# Nanobody mutations against a TatD family hydrolase, trial by trial

The target is a bacterial TatD family hydrolase.

Target sequence: MERVLELADEYEQLYATIGWHPTEAGTYTDEVEAYLLEKLKHPKVVALGEIGLDYHWMTAPKEVQELVFRRQIQLSKDLNLPFVVHTRDALEDTYEIIK

Starting nanobody, numbered sequentially along the chain: QVQLQESGGGLVQAGGSLRLSCAVSGSGFHIANADWYRQAPGKQRELVASLYPLDYTNYADSVKGRFTITRDNAKNTVYLQMNSLKPEDTAVYYCHALLLLKEDFYDSYPYWGQGTQVTVSS

Backbone model:
């Protein structure tokens, strides 16, 4: 995350997306969310992503992934940033959360 | 160096209660998620309870309604409150936790405690 932002600062043409991937949902604490929120305010960050659901790897329970996805959608709304969706084997649940 | 230290085990009569603690030694980490496992003599280690971020919890059917997993972030400690204990709850209880560095969330690393004995007599 830090290296991506360093590159975006260094090169005029580079922009970043920053997000907490669903395969890492099992580590999305309130402290992680606060850290993410600060990094999303960087002027070269153009979207929150990738975020969503991954039922193929299922590295965290579906319920945890859905909670984390909903929390990051809320960050997108609060910051007026678009978000980039990752979905795998989870299309119907992804649609129901986004709609 | 980082260690998980369980405490709170011991001998208790059936129907009684115990609270197990799992403390992270040192500073610079916080607990991302944690589990309690148990292993009875001659049996495989089994998952008892899990605490995920955002207060999502999950329990084995055999302990649901009797055991509660909680955390205290200020003390960097996870607890297992065990009520209405039965002789079949007798086991060594192990803490397992995924820790994150506080500064940049660079690494998540799993750690095991050494275990604490819980013995429930009839």
């Amino acid at each position: 995350m830090e290296r991506v932002l360093e590159l975006a600062d260094e090169y005029e043409q580079l922009y970043a997306t920053i997000g907490w991937h669903p395969t890492e949902a099992g580590t999305y604490t309130d402290e992680v969310e606060a850290y993410l929120l600060e990094k999303l305010k960087h002027p070269k960050v153009v979207a929150l992503g990738e975020i969503g659901l991954d039922y193929h790897w299922m590295t965290a329970p579906k319920e945890v992934q859905e909670l984390v996805f909903r929390r990051q959608i809320q960050l997108s709304k609060d910051l007026n940033l678009p978000f980039v969706v990752h979905t795998r084997d989870a299309l119907e649940d992804t649609y129901e959360i986004i709609k | 160096q980082v260690q998980l230290q369980e405490s709170g085990g011991g001998l208790v009569q059936a129907g009684g209660s115990l609270r197990l603690s799992c403390a992270v030694s040192g500073s610079g980490f916080h607990i991302a998620n944690a589990d309690w496992y148990r292993q009875a003599p001659g049996k495989q280690r089994e998952l008892v309870a899990s605490l995920y971020p955002l207060d999502y919890t999950n329990y084995a059917d055999s302990v649901k309604g009797r055991f509660t997993i909680t955390r205290d972030n200020a003390k960097n400690t996870v607890y297992l409150q065990m009520n209405s204990l039965k002789p079949e709850d007798t086991a060594v209880y192990y803490c397992h936790a995924l820790l994150l560095l506080k500064e940049d969330f660079y690494d998540s690393y799993p750690y095991w405690g050494q275990g604490t004995q819980v013995t429930v007599s009839s």

Every structure here is a computed model, and whether a mutation helps, hurts or leaves binding unchanged is likewise a computed prediction, not a measurement.

## Trial 1: H30→R + Y52→N

This trial changes H30 in the nanobody's CDR1 to arginine and Y52 in its CDR2 to asparagine, and the pair ranks far worse than the starting design. In the start, H30 hydrogen-bonds to the target's T29 and packs against T29 and E31, while Y52 lies against P61 and V64. With both mutations, the model no longer settles on a trustworthy placement, so there are no new contacts to read. Asparagine is smaller and more polar than tyrosine, so it is probably a poor cover for P61 and V64. What R30 contributes can't be separated out. The start remains the running best.

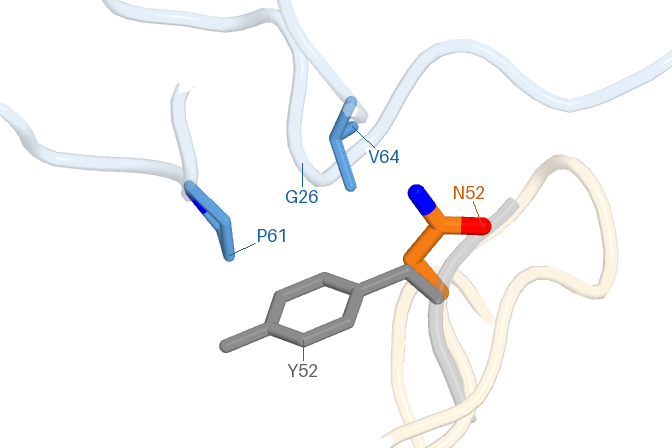
Close-up of Y52→N laid onto the earlier design's pose, with the old side chain in gray, the new one in orange and target residues G26, P61 and V64 in blue. These views use one predicted model apiece and draw its polar contacts as dashes; only those that persist from model to model count as bonds in the text.

## Trial 2: P53→I + L100→Q

Here P53 in CDR2 becomes isoleucine and L100 in CDR3 becomes glutamine; together they rank far worse than the running best. P53 sits over the target loop G26, T27, Y28 and T29, and L100 packs against T27. Again the variant has no dependable modelled pose, so the loss can't be traced to particular contacts. One plausible contributor is glutamine, which puts a polar group where a greasy side chain had been, but the trial doesn't isolate either mutation. The starting design is kept.

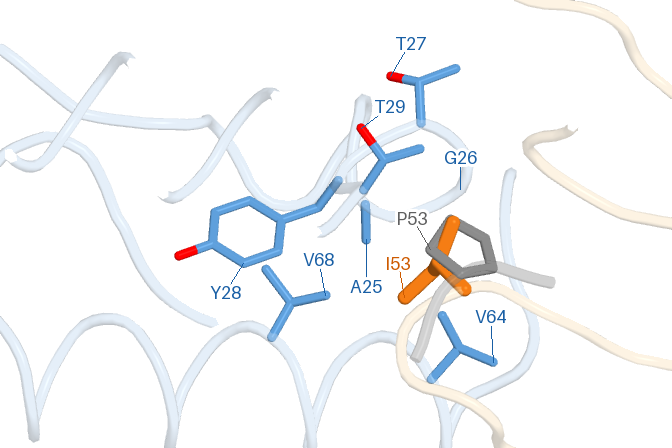
Close-up of P53→I, with target residues A25, G26, T27, Y28, T29, V64 and V68 drawn.

## Trial 3: P53→Y

Only P53 changes this time, to tyrosine, and the design ranks worse than the running best. The modelled pose is readable. Y53 still packs against Y28 and T29, reaches D30 as well, and hydrogen-bonds to D30 and R71. In exchange, it leaves G26 and T27. Nearby, the binder's N33 loses its hydrogen bond to the backbone of G26 and L54 no longer packs against R71, although Y52 now meets G26. Tyrosine is much bulkier than proline, so the likely reading is that it gains its own polar contacts by disturbing its neighbors. The running best is unchanged.

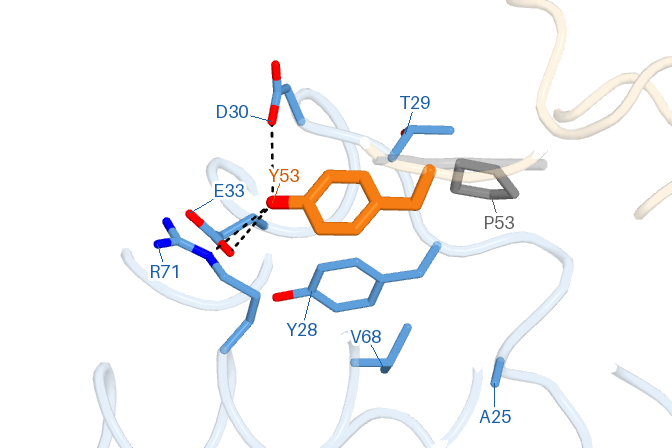
Close-up of P53→Y, with target residues A25, Y28, T29, D30, E33, V68 and R71 drawn.

## Trial 4: P53→L + S108→V

Leucine replaces P53 in CDR2 and valine replaces S108 in CDR3, and the result ranks far worse. S108 is a marginal residue in the running best, only just reaching T27, whereas P53 covers the whole G26 to T29 stretch. The model finds no reliable pose for the double mutant. Since P53 has far more contact to lose, it is the more likely source of the trouble, but that is an inference, as the two mutations were not tried apart. The start carries on as the running best.

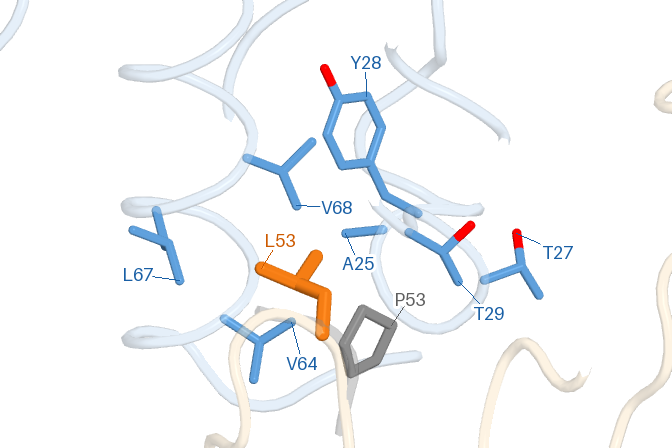
Close-up of P53→L, with target residues A25, T27, Y28, T29, V64, L67 and V68 drawn.

## Trial 5: I31→A + N33→G + L54→I

Two CDR1 mutations, I31→A and N33→G, join L54→I in CDR2, and the trio ranks far worse than the running best. Position 31 makes only slight contact with T29 before and after. N33 had hydrogen-bonded through its side chain to the backbone of G26; glycine has no side chain to do this, and only a slight touch remains. I54 keeps L67 and V68 and adds Y28 and V64, but gives up R71. H30 also loses its hydrogen bond to T29, while Y52 gains G26. The missing N33 bond is a reasonable suspect, though the trial can't prove it. None of the three is carried forward.

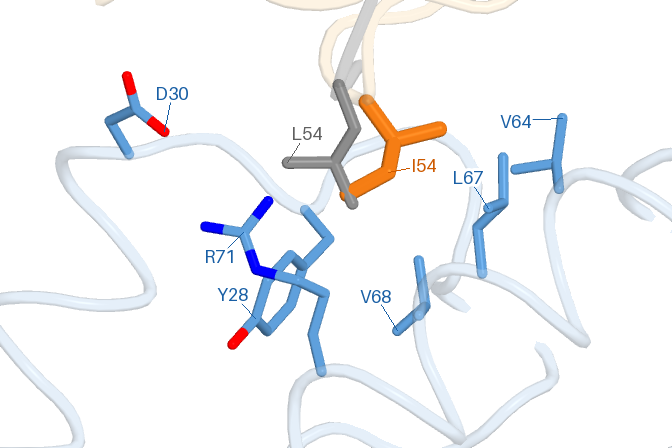
Close-up of L54→I, with target residues Y28, D30, V64, L67, V68 and R71 drawn.

## Trial 6: I31→L + Y56→F + F105→S

This trial puts leucine at 31 in CDR1, phenylalanine at 56 in CDR2 and serine at 105 in CDR3, and it ranks worse than the running best. Y56 had hydrogen-bonded to E63 while packing against E63 and V64; F56 keeps the packing and adds P61, but has no hydroxyl for the bond. F105 had packed against E31, V32 and Y35, and the small, polar S105 only grazes E2 and Y35. L31 still just reaches T29. H30 and N33 lose their hydrogen bonds too, while Y106 picks up Y35. Losing the aromatic ring at 105 probably costs something, but the share of each mutation is unknown. The start stays in place.

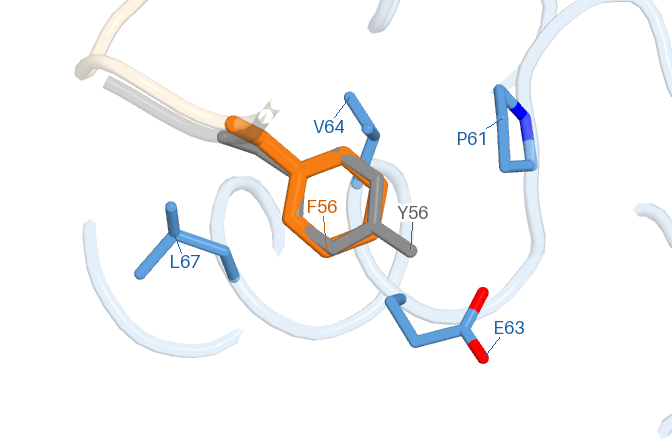
Close-up of Y56→F, with target residues P61, E63, V64 and L67 drawn.

## Trial 7: P53→T

P53 alone becomes threonine, and the design ranks far worse than the running best. The contacts don't obviously predict so large a drop. T53 still packs against G26 and Y28, and its side chain hydrogen-bonds to the backbone of Y28 and T29. What goes missing is the packing against T27 and T29. Perhaps the more polar side chain suits this spot less well than proline does, but the new hydrogen bonds make that a tentative explanation. P53 is retained.

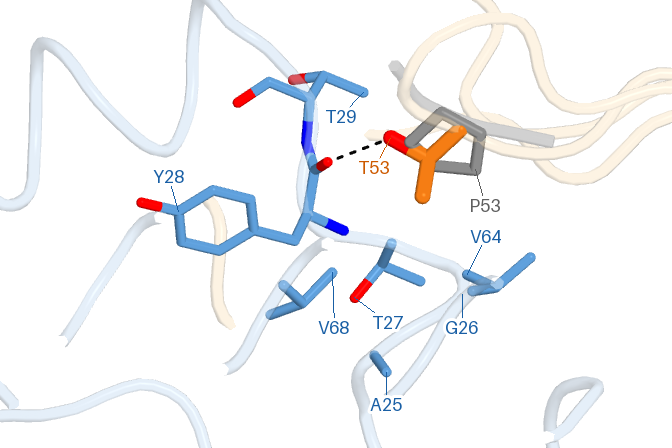
Close-up of P53→T, with target residues A25, G26, T27, Y28, T29, V64 and V68 drawn.

## Trial 8: E103→R

E103, in CDR3, is swapped for arginine, reversing its charge, and the design ranks about the same as the running best. E103 sits at the margin of the interface, with no more than a slight touch on Y35, and R103 has no lasting contact with the target at all. A residue that does so little in the model can probably change charge without much consequence. With no gain to bank, the running best keeps E103.

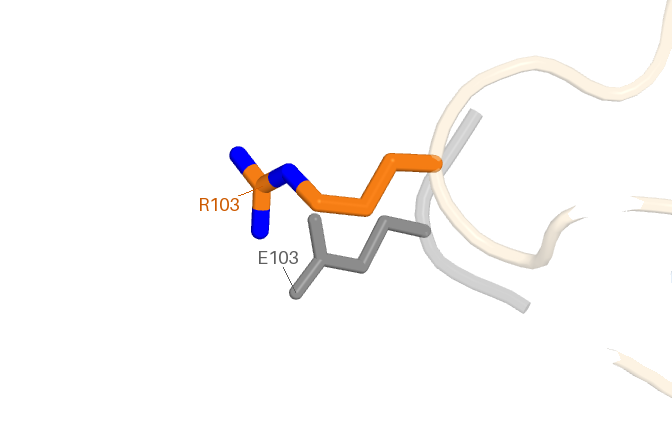
Close-up of E103→R, with no target residue close enough to be drawn.

## Trial 9: Y52→F

Y52 in CDR2 loses its hydroxyl by becoming phenylalanine, and the design ranks level with the running best. Before and after, the ring packs against the same two target residues, P61 and V64. Y52 makes no hydrogen bond to the target in the running best, so the likely lesson is that the aromatic ring matters here and the hydroxyl is dispensable. The mutation is not carried forward, and Y52 stays.

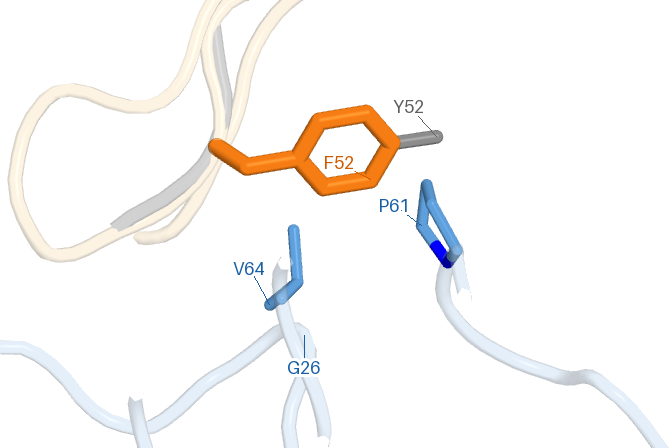
Close-up of Y52→F, with target residues G26, P61 and V64 drawn.

## Trial 10: H30→V + N58→I

Valine replaces H30 in CDR1 and isoleucine replaces N58 in CDR2, and this pair ranks better than the running best. The contact changes don't readily explain it. H30 had a hydrogen bond to T29 and packing against T29 and E31; V30 keeps only the packing against E31, and P53 also draws away from T29. On the other side, N58 had no steady contact, while I58 just reaches P61. A greasy side chain beside a proline is a sensible match, but the contact is slight, and the mutations were not tested singly. Both are carried forward in the new running best.

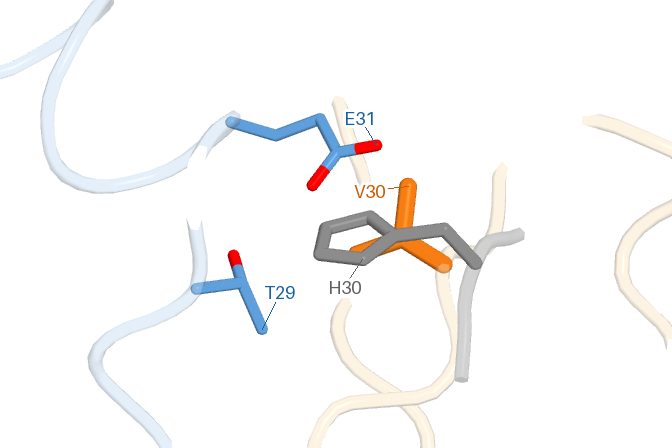
Close-up of H30→V, with target residues T29 and E31 drawn.

## Trial 11: L98→R + L101→R + K102→R

Three CDR3 positions become arginine at once, and the design ranks better than the running best. R98 now packs against T27, which L98 only grazed. R101 has no steady contact, as was true of L101. R102 comes just within reach of E31, where K102 had no lasting contact. Elsewhere, the binder's N73 gains a hydrogen bond to D30. Extra positive charge near the acidic D30 and E31 is a likely benefit, though how the gain divides among the three is unknown. All three arginines join the running best.

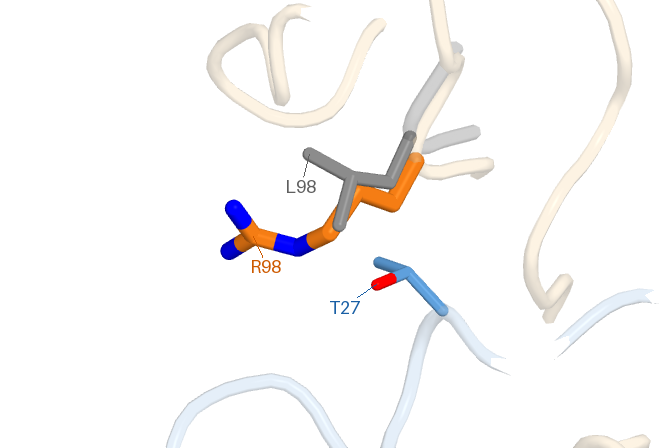
Close-up of L98→R, with target residue T27 drawn.

## Trial 12: F105→W

F105 in CDR3 grows into tryptophan, and the design ranks about the same as the running best. W105 packs against E31, V32 and Y35, just as F105 did. The one listed difference is that N73 loses its hydrogen bond to D30. This part of the target's helix seems to accept either aromatic side chain, with the extra size buying nothing visible. F105 remains in the running best.

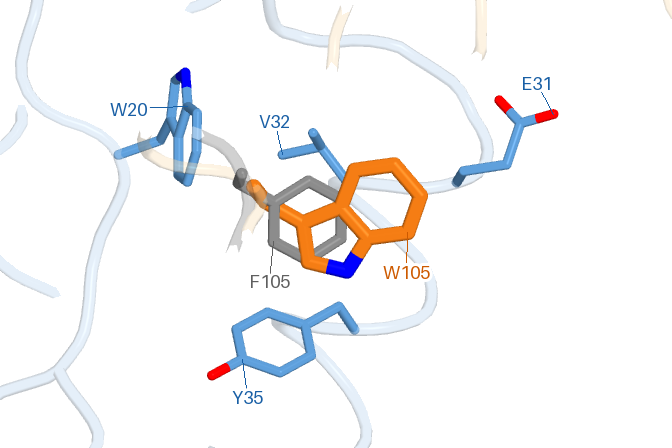
Close-up of F105→W, with target residues W20, E31, V32 and Y35 drawn.

## Trial 13: F105→L

The same residue, F105, now becomes leucine, and the design ranks better than the running best. L105 holds on to E31, V32 and Y35. Around it, L100 adds packing against T29, and Y106 now packs against W20 and Y35. A plausible reading is that the smaller but still greasy leucine keeps the essential contact while letting its CDR3 neighbors sit closer. As a single mutation, it can take the credit for the predicted gain. L105 enters the running best.

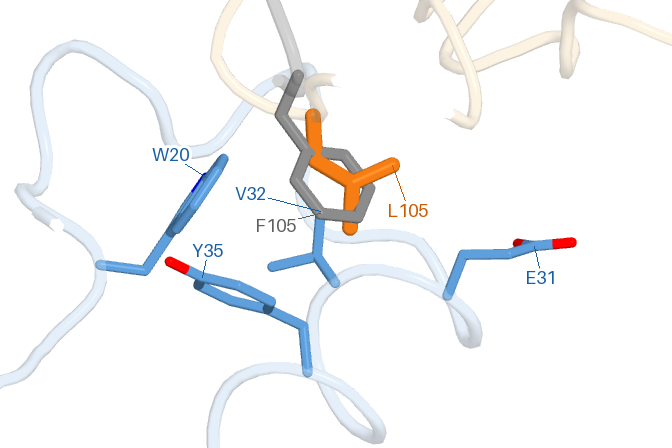
Close-up of F105→L, with target residues W20, E31, V32 and Y35 drawn.

## Trial 14: L54→D + L100→F + L105→F

Aspartate goes in at 54 in CDR2, with phenylalanine at 100 and 105 in CDR3, and the combination ranks far worse than the running best. D54 forms a salt bridge with R71 and still meets L67, but it loses V68 and sits near D30, which carries the same charge. F100 trades T27 and T29 for V32, and F105 keeps the contacts of L105. Further away, V30 loses E31, Y56 loses L67, and R102 loses its salt bridge with E31; Y52 gains G26 and Y106 gains E2. A charge placed among greasy residues is a likely part of the problem, not a proven one. The running best stands.

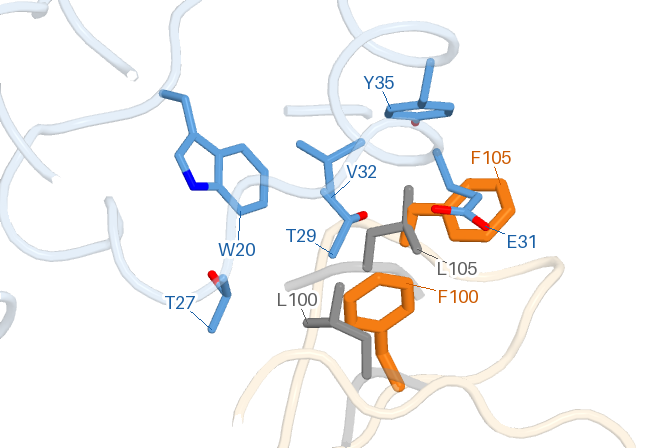
Close-up of L105→F and L100→F, with target residues W20, T27, T29, E31, V32 and Y35 drawn.

## Trial 15: P53→G + L105→V

Glycine replaces P53 in CDR2 and valine replaces L105 in CDR3, and the pair ranks worse than the running best. P53 had packed against G26, T27 and Y28; G53 instead has a backbone-to-backbone hydrogen bond with G26. V105 keeps V32 and Y35 and adds W20, but misses E31. L54 shifts toward Y28 and away from V68, Y56 loses L67, and L100 loses T27, while Y52 gains G26. Both new side chains are smaller, which probably leaves the surface less well covered. Neither is kept.

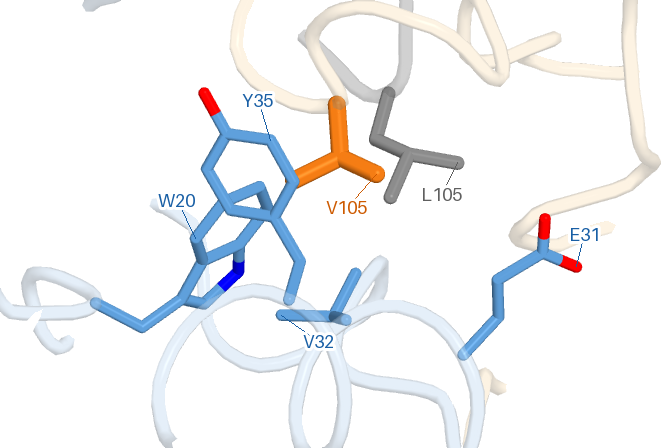
Close-up of L105→V, with target residues W20, E31, V32 and Y35 drawn.

## Trial 16: L54→N + Y56→N + L100→W

Asparagine is placed at both 54 and 56 in CDR2 and tryptophan at 100 in CDR3, and the design ranks far worse than the running best. L54 had packed against L67 and V68, Y56 had hydrogen-bonded to E63 and packed against E63, V64 and L67, and L100 had covered T27 and T29. The model offers no pose firm enough to show what replaces them. Polar asparagines are likely a poor match for L67, V68 and V64, but blame can't be divided among the three. The design from trial 13 remains the running best.

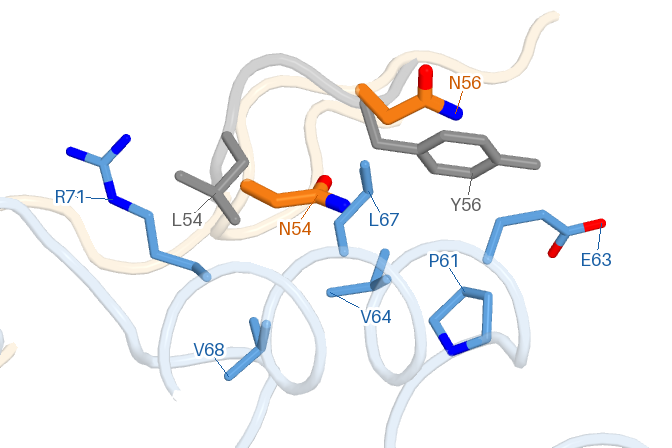
Close-up of Y56→N and L54→N laid onto the earlier design's pose, with target residues P61, E63, V64, L67, V68 and R71 drawn.

## The best design overall

The best design is the one reached in trial 13. It carries H30→V, N58→I, L98→R, L101→R, K102→R and F105→L, and it ranks far better than the start in the predictions.

Final nanobody: QVQLQESGGGLVQAGGSLRLSCAVSGSGFVIANADWYRQAPGKQRELVASLYPLDYTIYADSVKGRFTITRDNAKNTVYLQMNSLKPEDTAVYYCHARLLRREDLYDSYPYWGQGTQVTVSS

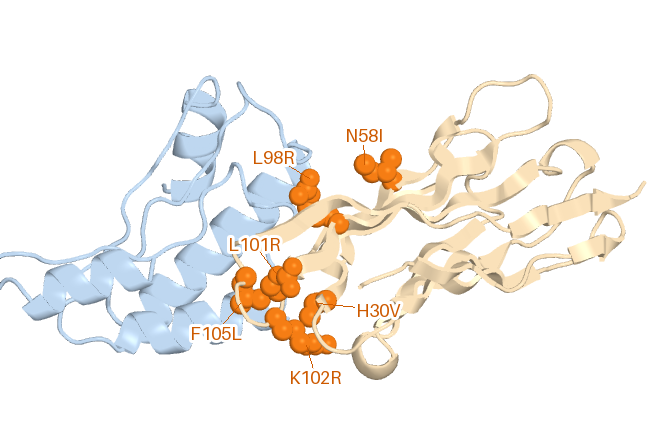
The whole final complex, with the target in pale blue, the binder in pale orange and the side chains that differ from the start as orange spheres.

## What this target wants from a binder

The predictions favor a compact, mostly greasy CDR2 against the target's loops and helix. Proline at 53, over G26 to Y28, is the clearest case: tyrosine and threonine each rank lower on their own, and isoleucine, leucine and glycine do so in combinations. Leucine at 54 suits L67 and V68; isoleucine, aspartate and asparagine all appear in losing sets, though never alone. Position 52 wants an aromatic ring, with or without the hydroxyl. Tyrosine at 56 offers both packing and a hydrogen bond to E63, and its replacements fare poorly, again only in company.

In CDR1, N33 is worth keeping for its hydrogen bond to the backbone of G26, although its loss was tested only alongside other changes. Valine at 30 is favored together with isoleucine at 58.

In CDR3, position 105 wants a greasy side chain against E31, V32 and Y35. Leucine is predicted best, phenylalanine and tryptophan are about equal, and serine and valine belong to sets that rank worse. Leucine at 100 is the safer choice over T27 and T29, since glutamine, phenylalanine and tryptophan all appear in failing combinations. Arginines at 98, 101 and 102 are favored as a group near the acidic D30 and E31, while the charge at 103 hardly matters.

What the predictions advise against is polar or acidic side chains facing L67 and V68, and replacing P53.